The target is the division/cell wall cluster transcriptional repressor MraZ from Alphaproteobacteria.

Target sequence: MSEAFQGYSGQAFSLRSEKGRFTLPPAFRNAVKASTEDRRLCLTKHEKWDCLVGFGTKRVEDFEAILDREEESAYKFGRDFDRDTRAIQLNSFETMPFDDSGRFIMPEFLRDIGEIEDALFFQGGGRFFTVWNPARLYEMGPEMAMPKAACRALEKDAREKGKKK

Starting minibinder sequence: SEEEFRLRRFLAIGRKEMRIFEYYYGEYVADNEEYRREFAPYFGALRAAFDAADEAAYRRAFLAISDFIFRVILERDN

Predicted structure:
């Protein structure tokens, strides 16, 4: 019996490898595997924050229901709703493979829009997770206090281990 | 229906995946004759399975081309 998808929780940190590769950490790799049939990672830009959003391909099944609920809510409360723009936002993700070790190649345009440099911090968000350049996370306000604290600790640990390699 | 949703998801994701493998081709494969020769049958199998809407064949082809791409990347790192 395969494990059921339990959502994305917790924090992790990954340094960029030689030649621009990144690693999807074990907990997030396992969660993505549980929300897809194969080794597929979906990444897109977060609509508000200076970070990327990650998920498994199963989340795509929810997009039409999300749009329906948002449109219904907007009509109920007398707000305008641009369904086409919202659909474009939801469907702007890219899908890429990762290997058994979690390695993947982030395309340059995603690295550019995500302002990614040499490291990734992963923060679970339930039905999706966020992927941050630590520098951009540190610029966030107090609402991100716990992610920022975790990122500082994990970054220190990762960079210490990287020096010993 | 569930079958309709599954087919739409398959088509949407497959189109993106074929595009991402074309990106990897340009970045890691296109400048090497041997890699180009090896890539062609992997991508051909992926495209054929997608065009046939054969999800099982597509999944097998996806894993095969993924393994090939990661092998190429590892070889170029050395």

All structures and outcomes described here come from computation, and none has been measured experimentally.

## Step 1: Ile73Arg and Arg76Phe

Ile73Arg and Arg76Phe leave predicted binding essentially unchanged from the starting design, which remains the baseline. Arg73 keeps the isoleucine's contacts with target Arg21 and Ile105, although it brings a positive charge close to Arg21. Phe76 loses a backbone hydrogen bond to target Lys19. This end of binder helix 3 appears tolerant.

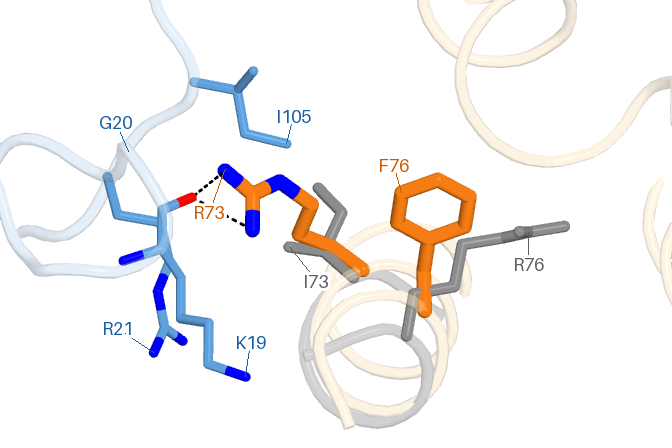
Ile73Arg and Arg76Phe near target Lys19, Arg21 and Ile105, with old side chains gray, new ones orange and target residues blue. Here and below, any dashes link polar atoms that lie close in one sampled model; the text goes by what most predictions agree on, which may be fewer bonds.

## Step 2: Lys16Thr and Leu74Val

Lys16Thr with Leu74Val is predicted to impair binding severely. In the baseline, binder Lys16 lies against target Phe93 and hydrogen-bonds to the backbone of Asn91 and Phe93, whereas Leu74 only grazes target Arg103. Threonine is probably too short to make those bonds, but the variant cannot be placed reliably on the target.

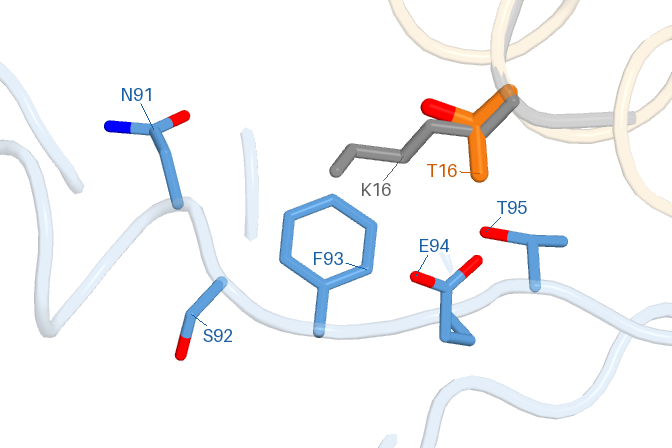
Lys16Thr, overlaid on the baseline pose, near target Asn91 and Phe93.

## Step 3: Arg19His, Tyr23Met and Asp77Ala

Together, Arg19His, Tyr23Met and Asp77Ala reduce predicted binding. Binder positions 19 and 77 lose their salt bridges to target Glu94 and Arg21, respectively. Met23 reaches target Phe109 but gives up the tyrosine's packing against Pro107 and its hydrogen bond to the Glu108 backbone. Any of these losses could contribute.

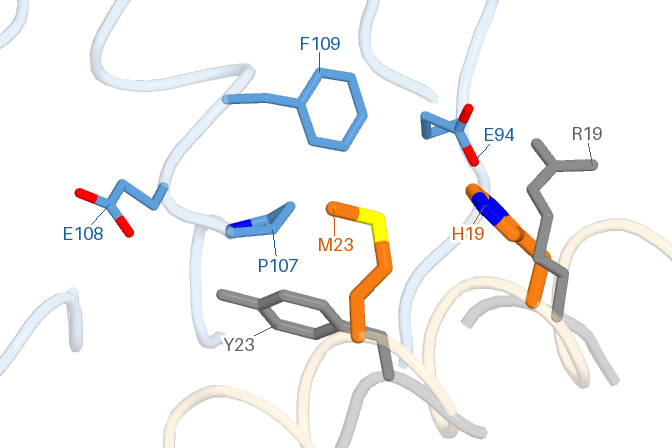
Tyr23Met and Arg19His near target Glu94, Pro107, Glu108 and Phe109.

## Step 4: Ile13Tyr, Arg59His and Leu63Glu

The variant carrying Ile13Tyr, Arg59His and Leu63Glu is inferior by the score. Tyr13 gains a hydrogen bond to target Asn91, but His59 trades salt bridges with target Glu37 and Asp38 for a hydrogen bond to Asp38. Glu63 adds negative charge beside the same acidic loop, so a poorer charge match may be responsible.

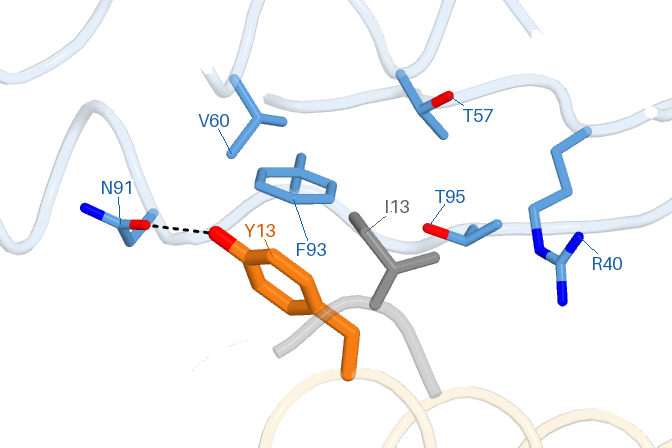
Ile13Tyr near target Thr57, Val60, Asn91 and Phe93.

## Step 5: Ile20Asn and Leu63Lys

Ile20Asn and Leu63Lys are expected to reduce affinity greatly. In the baseline, Ile20 rests against target Met96 and Leu63 against target Asp38. A polar asparagine is plausibly a poor partner for methionine, although no dependable model of the new complex emerges.

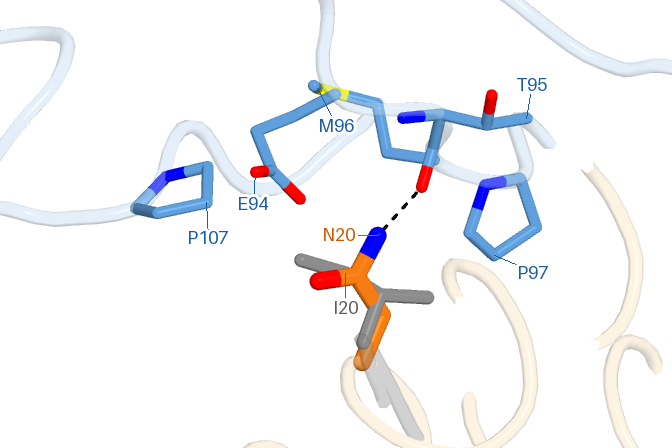
Ile20Asn near target Met96, Pro97 and Pro107.

## Step 6: Ile20Tyr, Phe62Met and Leu63Glu

With Ile20Tyr, Phe62Met and Leu63Glu, predicted binding is sharply reduced. The replacements enlarge binder position 20, remove the ring that meets target Arg40 and Pro97, and put an acid near target Asp38. Each is a possible cause, but the variant's placement is too uncertain to distinguish them.

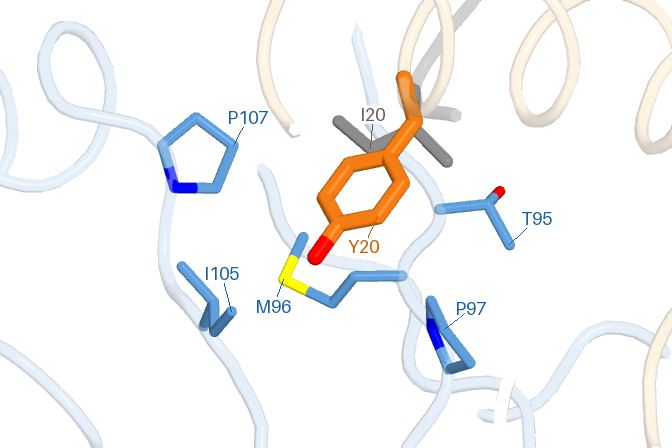
Ile20Tyr near target Met96, Pro97, Ile105 and Pro107.

## Step 7: Ile13Val and Leu74Asp

Ile13Val with Leu74Asp is predicted to improve binding, and both replacements enter the baseline. Asp74 turns a marginal contact with target Arg103 into a salt bridge, while the smaller Val13 loosens the packing against target Thr57 and Phe93. The charge pair is the likelier source of the gain, although neither replacement is tested alone.

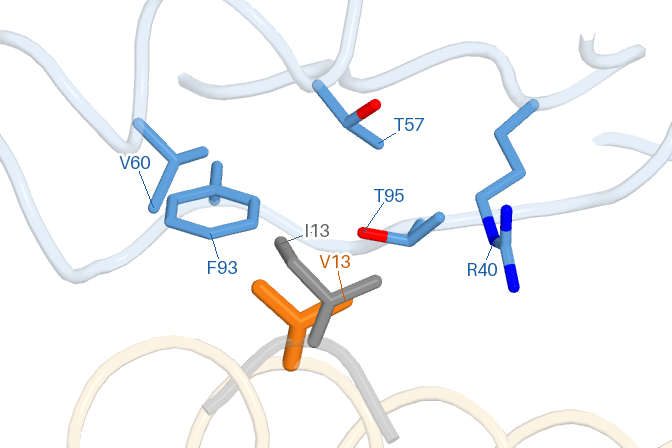
Ile13Val near target Thr57, Val60, Phe93 and Thr95.

## Step 8: Ile20Thr, Tyr23Phe and Phe62Gly

Ile20Thr, Tyr23Phe and Phe62Gly give a design far inferior to the new baseline by the score. Phe23 lacks the hydroxyl needed to bond to the target Glu108 backbone, and Gly62 has no side chain to cover target Arg40 and Pro97. Thr20 gains a hydrogen bond to the target Thr95 backbone, which evidently does not compensate.

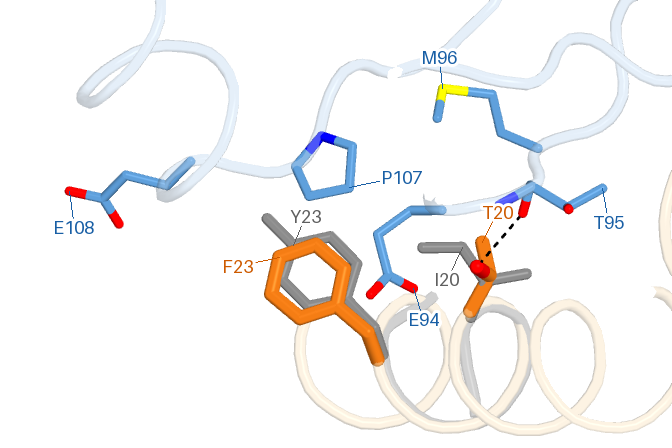
Ile20Thr and Tyr23Phe near target Thr95, Met96, Pro107 and Glu108.

## Step 9: Arg9Tyr and Phe21Val

Pairing Arg9Tyr with Phe21Val is expected to hurt binding. Tyr9 preserves contact with target Val60 and Glu61 and adds a hydrogen bond to the Thr57 backbone. Val21, however, no longer reaches target Pro97. Aromatic rings pack well against proline, making this loss the more plausible explanation.

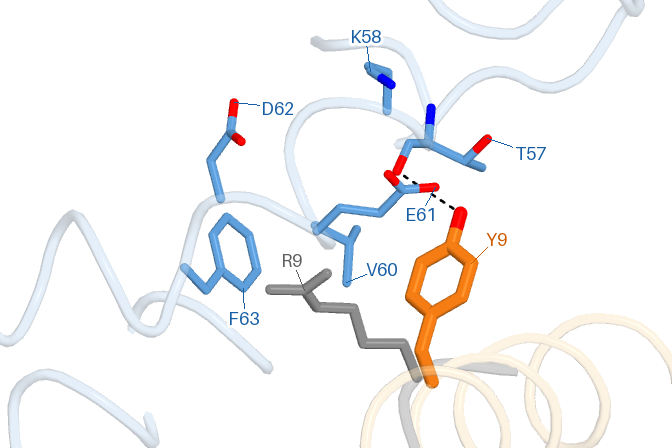
Arg9Tyr near target Thr57, Val60 and Glu61.

## Step 10: Arg9Leu, Lys16Arg and Phe70Leu

Arg9Leu, Lys16Arg and Phe70Leu strongly reduce predicted binding. Arg16 reproduces the lysine's contacts, and Leu9 retains target Val60 but loses Glu61. The largest structural change is at binder position 70: phenylalanine spans target Pro97 to Asp99 and Arg103 to Ile105, whereas leucine reaches only Phe98 and Asp99. This broad surface seems to need a ring.

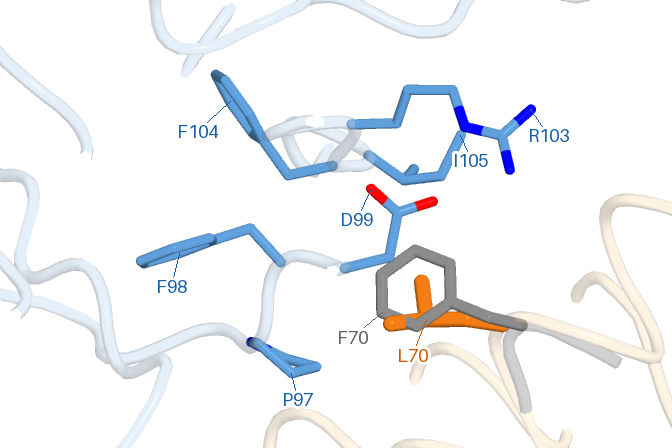
Phe70Leu near target Pro97 to Asp99 and Arg103 to Ile105.

## Step 11: Arg9Leu and Ile20Leu

Arg9Leu with Ile20Leu is predicted to impair binding severely. Leu9 again loses target Glu61, while Leu20 keeps the baseline contact with target Pro107 and adds Met96. These modest differences do not explain so large an effect.

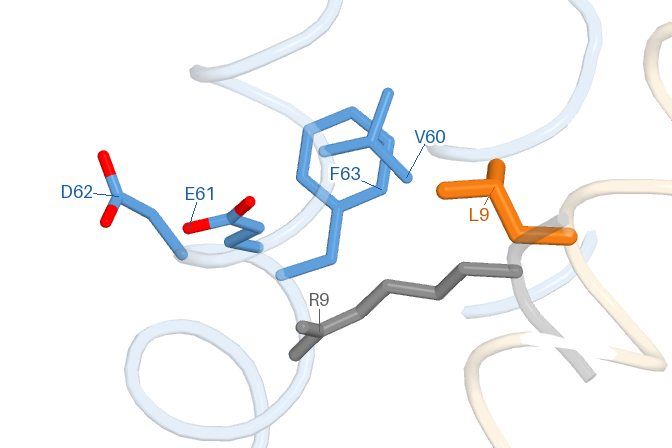
Arg9Leu near target Val60 and Glu61.

## Step 12: Tyr58Phe, Phe62Arg and Asp67Glu

Combining Tyr58Phe, Phe62Arg and Asp67Glu is expected to reduce affinity. Arg62 pairs with target Asp38, but it leaves Pro97 and sits near the similarly charged Arg40. Glu67 loses the salt bridge to target Arg39 despite keeping its charge, suggesting that side-chain length matters. Phe58 forfeits only a faint contact with target Arg40.

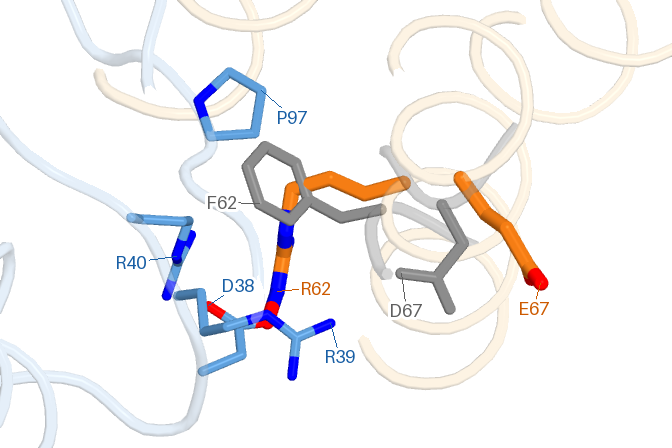
Phe62Arg and Asp67Glu near target Asp38, Arg39, Arg40 and Pro97.

## Step 13: Phe5Asn, Ile20Trp and Phe62Trp

Phe5Asn, Ile20Trp and Phe62Trp yield a design inferior by the score. Asn5 lies against target Glu61, and both tryptophans spread further over the surface around target Pro97. Yet binder Tyr23 and Tyr24 lose their hydrogen bonds to the target backbone at Glu108 and Ile105. The added bulk may disturb their alignment.

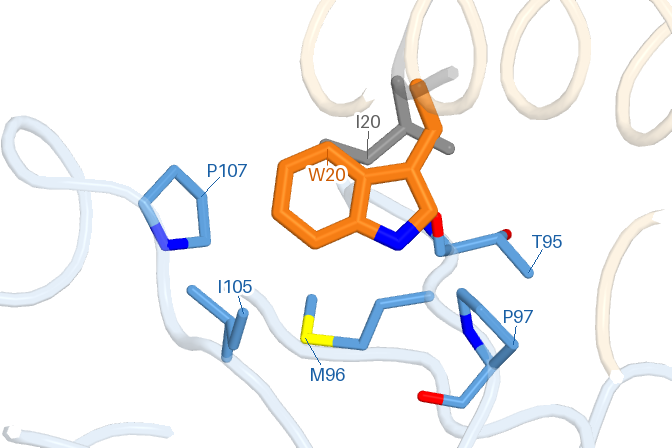
Ile20Trp near target Met96, Pro97, Ile105 and Pro107.

## Step 14: Phe21Asn and Tyr24Val

After Phe21Asn and Tyr24Val, predicted binding is greatly reduced. Both original rings lie against target Pro97, and neither replacement does. Val24 meets target Pro107 instead, giving up the packing and backbone hydrogen bond at Ile105. As in step 9, aromatic cover for Pro97 appears valuable.

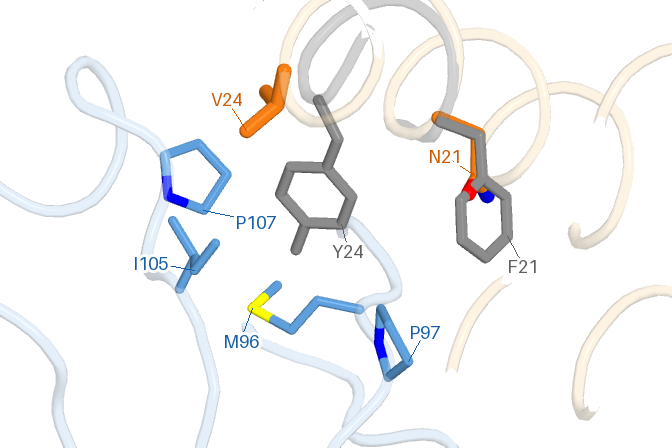
Tyr24Val and Phe21Asn near target Pro97, Ile105 and Pro107.

## Step 15: Phe21Gly and Arg59Met

Phe21Gly with Arg59Met is expected to hurt binding badly. Met59 gains contacts with target Asp38 and Arg40, but Gly21 loses target Pro97, and binder Phe70 slips off target Pro97 to Asp99. Glycine may both leave a gap and destabilize helix 1.

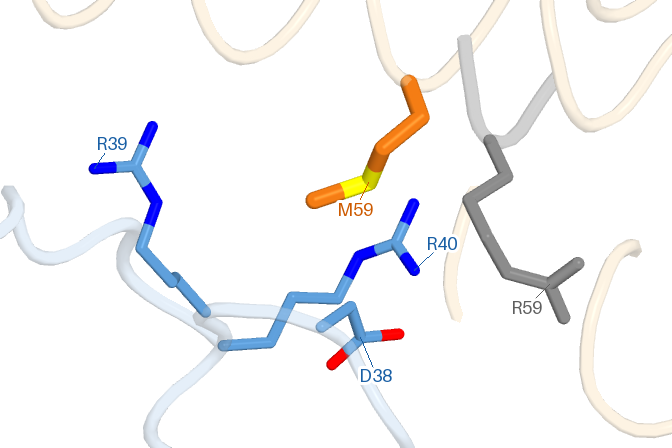
Arg59Met near target Asp38, Arg39 and Arg40.

## Step 16: Phe5Asp, Arg8Lys and Asp67Asn

Phe5Asp, Arg8Lys and Asp67Asn are together predicted to impair binding. Binder positions 5 and 8 lose only light contacts with target Glu61 and Glu64. Neutral Asn67 cannot form the salt bridge to target Arg39, a likely cost, although Asp5 may also be unfavorable near the target's glutamates.

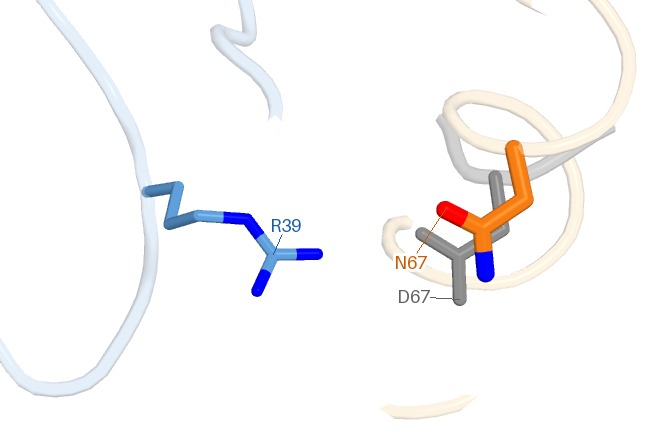
Asp67Asn near target Arg39.

## Step 17: Arg9Ile, Ala12Leu and Ile73Ala

Arg9Ile, Ala12Leu and Ile73Ala are expected to enhance affinity, and all three join the baseline. Ile9 keeps both target Val60 and Glu61, unlike leucine earlier, and Leu12 just reaches target Val60 and Asn91. Ala73 loses target Ile105 but stays against Arg21, which gains a salt bridge with binder Asp74. The smaller side chain may make room for that pairing, though the contributions cannot be separated.

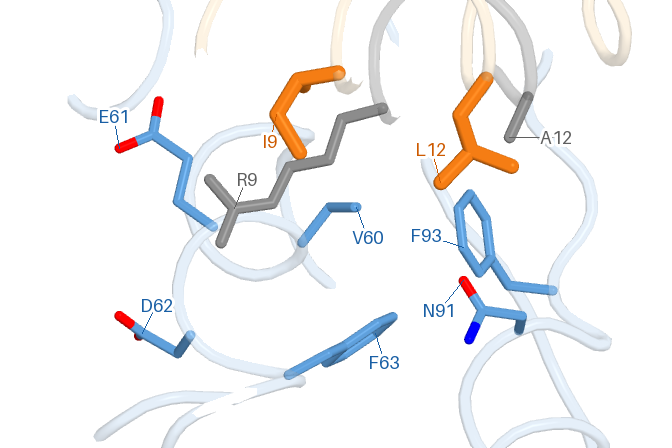
Arg9Ile and Ala12Leu near target Val60, Glu61 and Asn91.

## Step 18: Leu12Lys, Val13Leu and Ser66Tyr

Leu12Lys, Val13Leu and Ser66Tyr reduce predicted binding relative to the updated baseline. Lys12 hydrogen-bonds to target Asn91, Leu13 meets target Thr57 and Phe93, and Tyr66 covers target Pro97 to Asp99 while bonding to the Arg103 backbone. However, binder Phe70 loses target Pro97 and Phe98, and binder Asp67 loses its salt bridge. The tyrosine may be displacing useful neighbors.

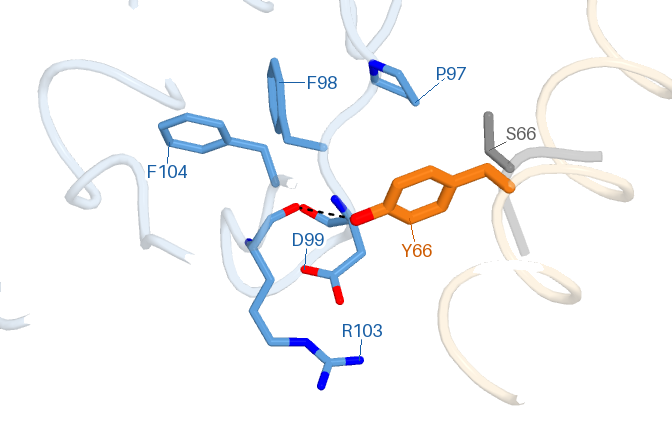
Ser66Tyr near target Pro97, Phe98, Asp99 and Arg103.

## The resulting design

The best design is that of step 17, carrying Arg9Ile, Ala12Leu, Ile13Val, Ile73Ala and Leu74Asp. It is far superior to the start by the score, and its interface is predicted with confidence.

Final sequence: SEEEFRLRIFLLVGRKEMRIFEYYYGEYVADNEEYRREFAPYFGALRAAFDAADEAAYRRAFLAISDFIFRVADERDN

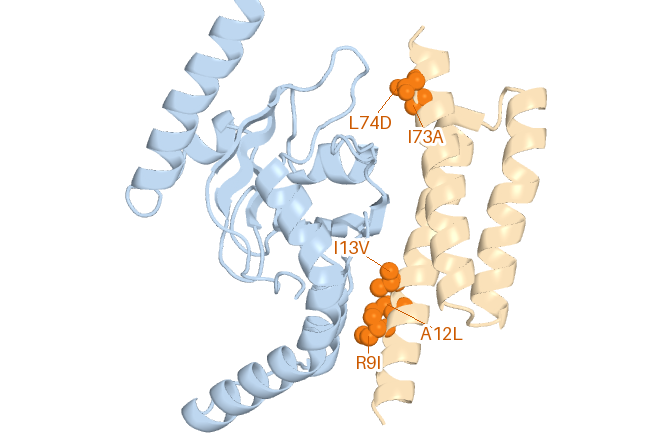
The final complex, with the target pale blue, the binder pale orange and side chains that differ from the start as orange spheres.

The predictions favor a binder that surrounds target Pro97 with the aromatic rings of Phe21, Tyr24, Phe62 and Phe70, alongside a small residue at position 66. They also favor side chains that hydrogen-bond to the target backbone: Lys16 to Asn91 and Phe93, Tyr23 to Glu108, and Tyr24 to Ile105.

Around this core, the preferred charges complement the target. Binder Asp67 pairs with Arg39, Asp74 with Arg21 and Arg103, Asp77 with Arg21, and Arg59 with Asp38. Aliphatic side chains suit binder positions 9, 12 and 13, with alanine at 73.

Because replacements come in groups, advice on single positions remains an inference. Isoleucine is the safest choice at binder position 20, where every alternative appears in an inferior variant. The predictions disfavor shrinking the core rings, breaking the bonds to the target backbone, placing an acid beside target Asp38, and adding bulk that gains contacts at its neighbors' expense.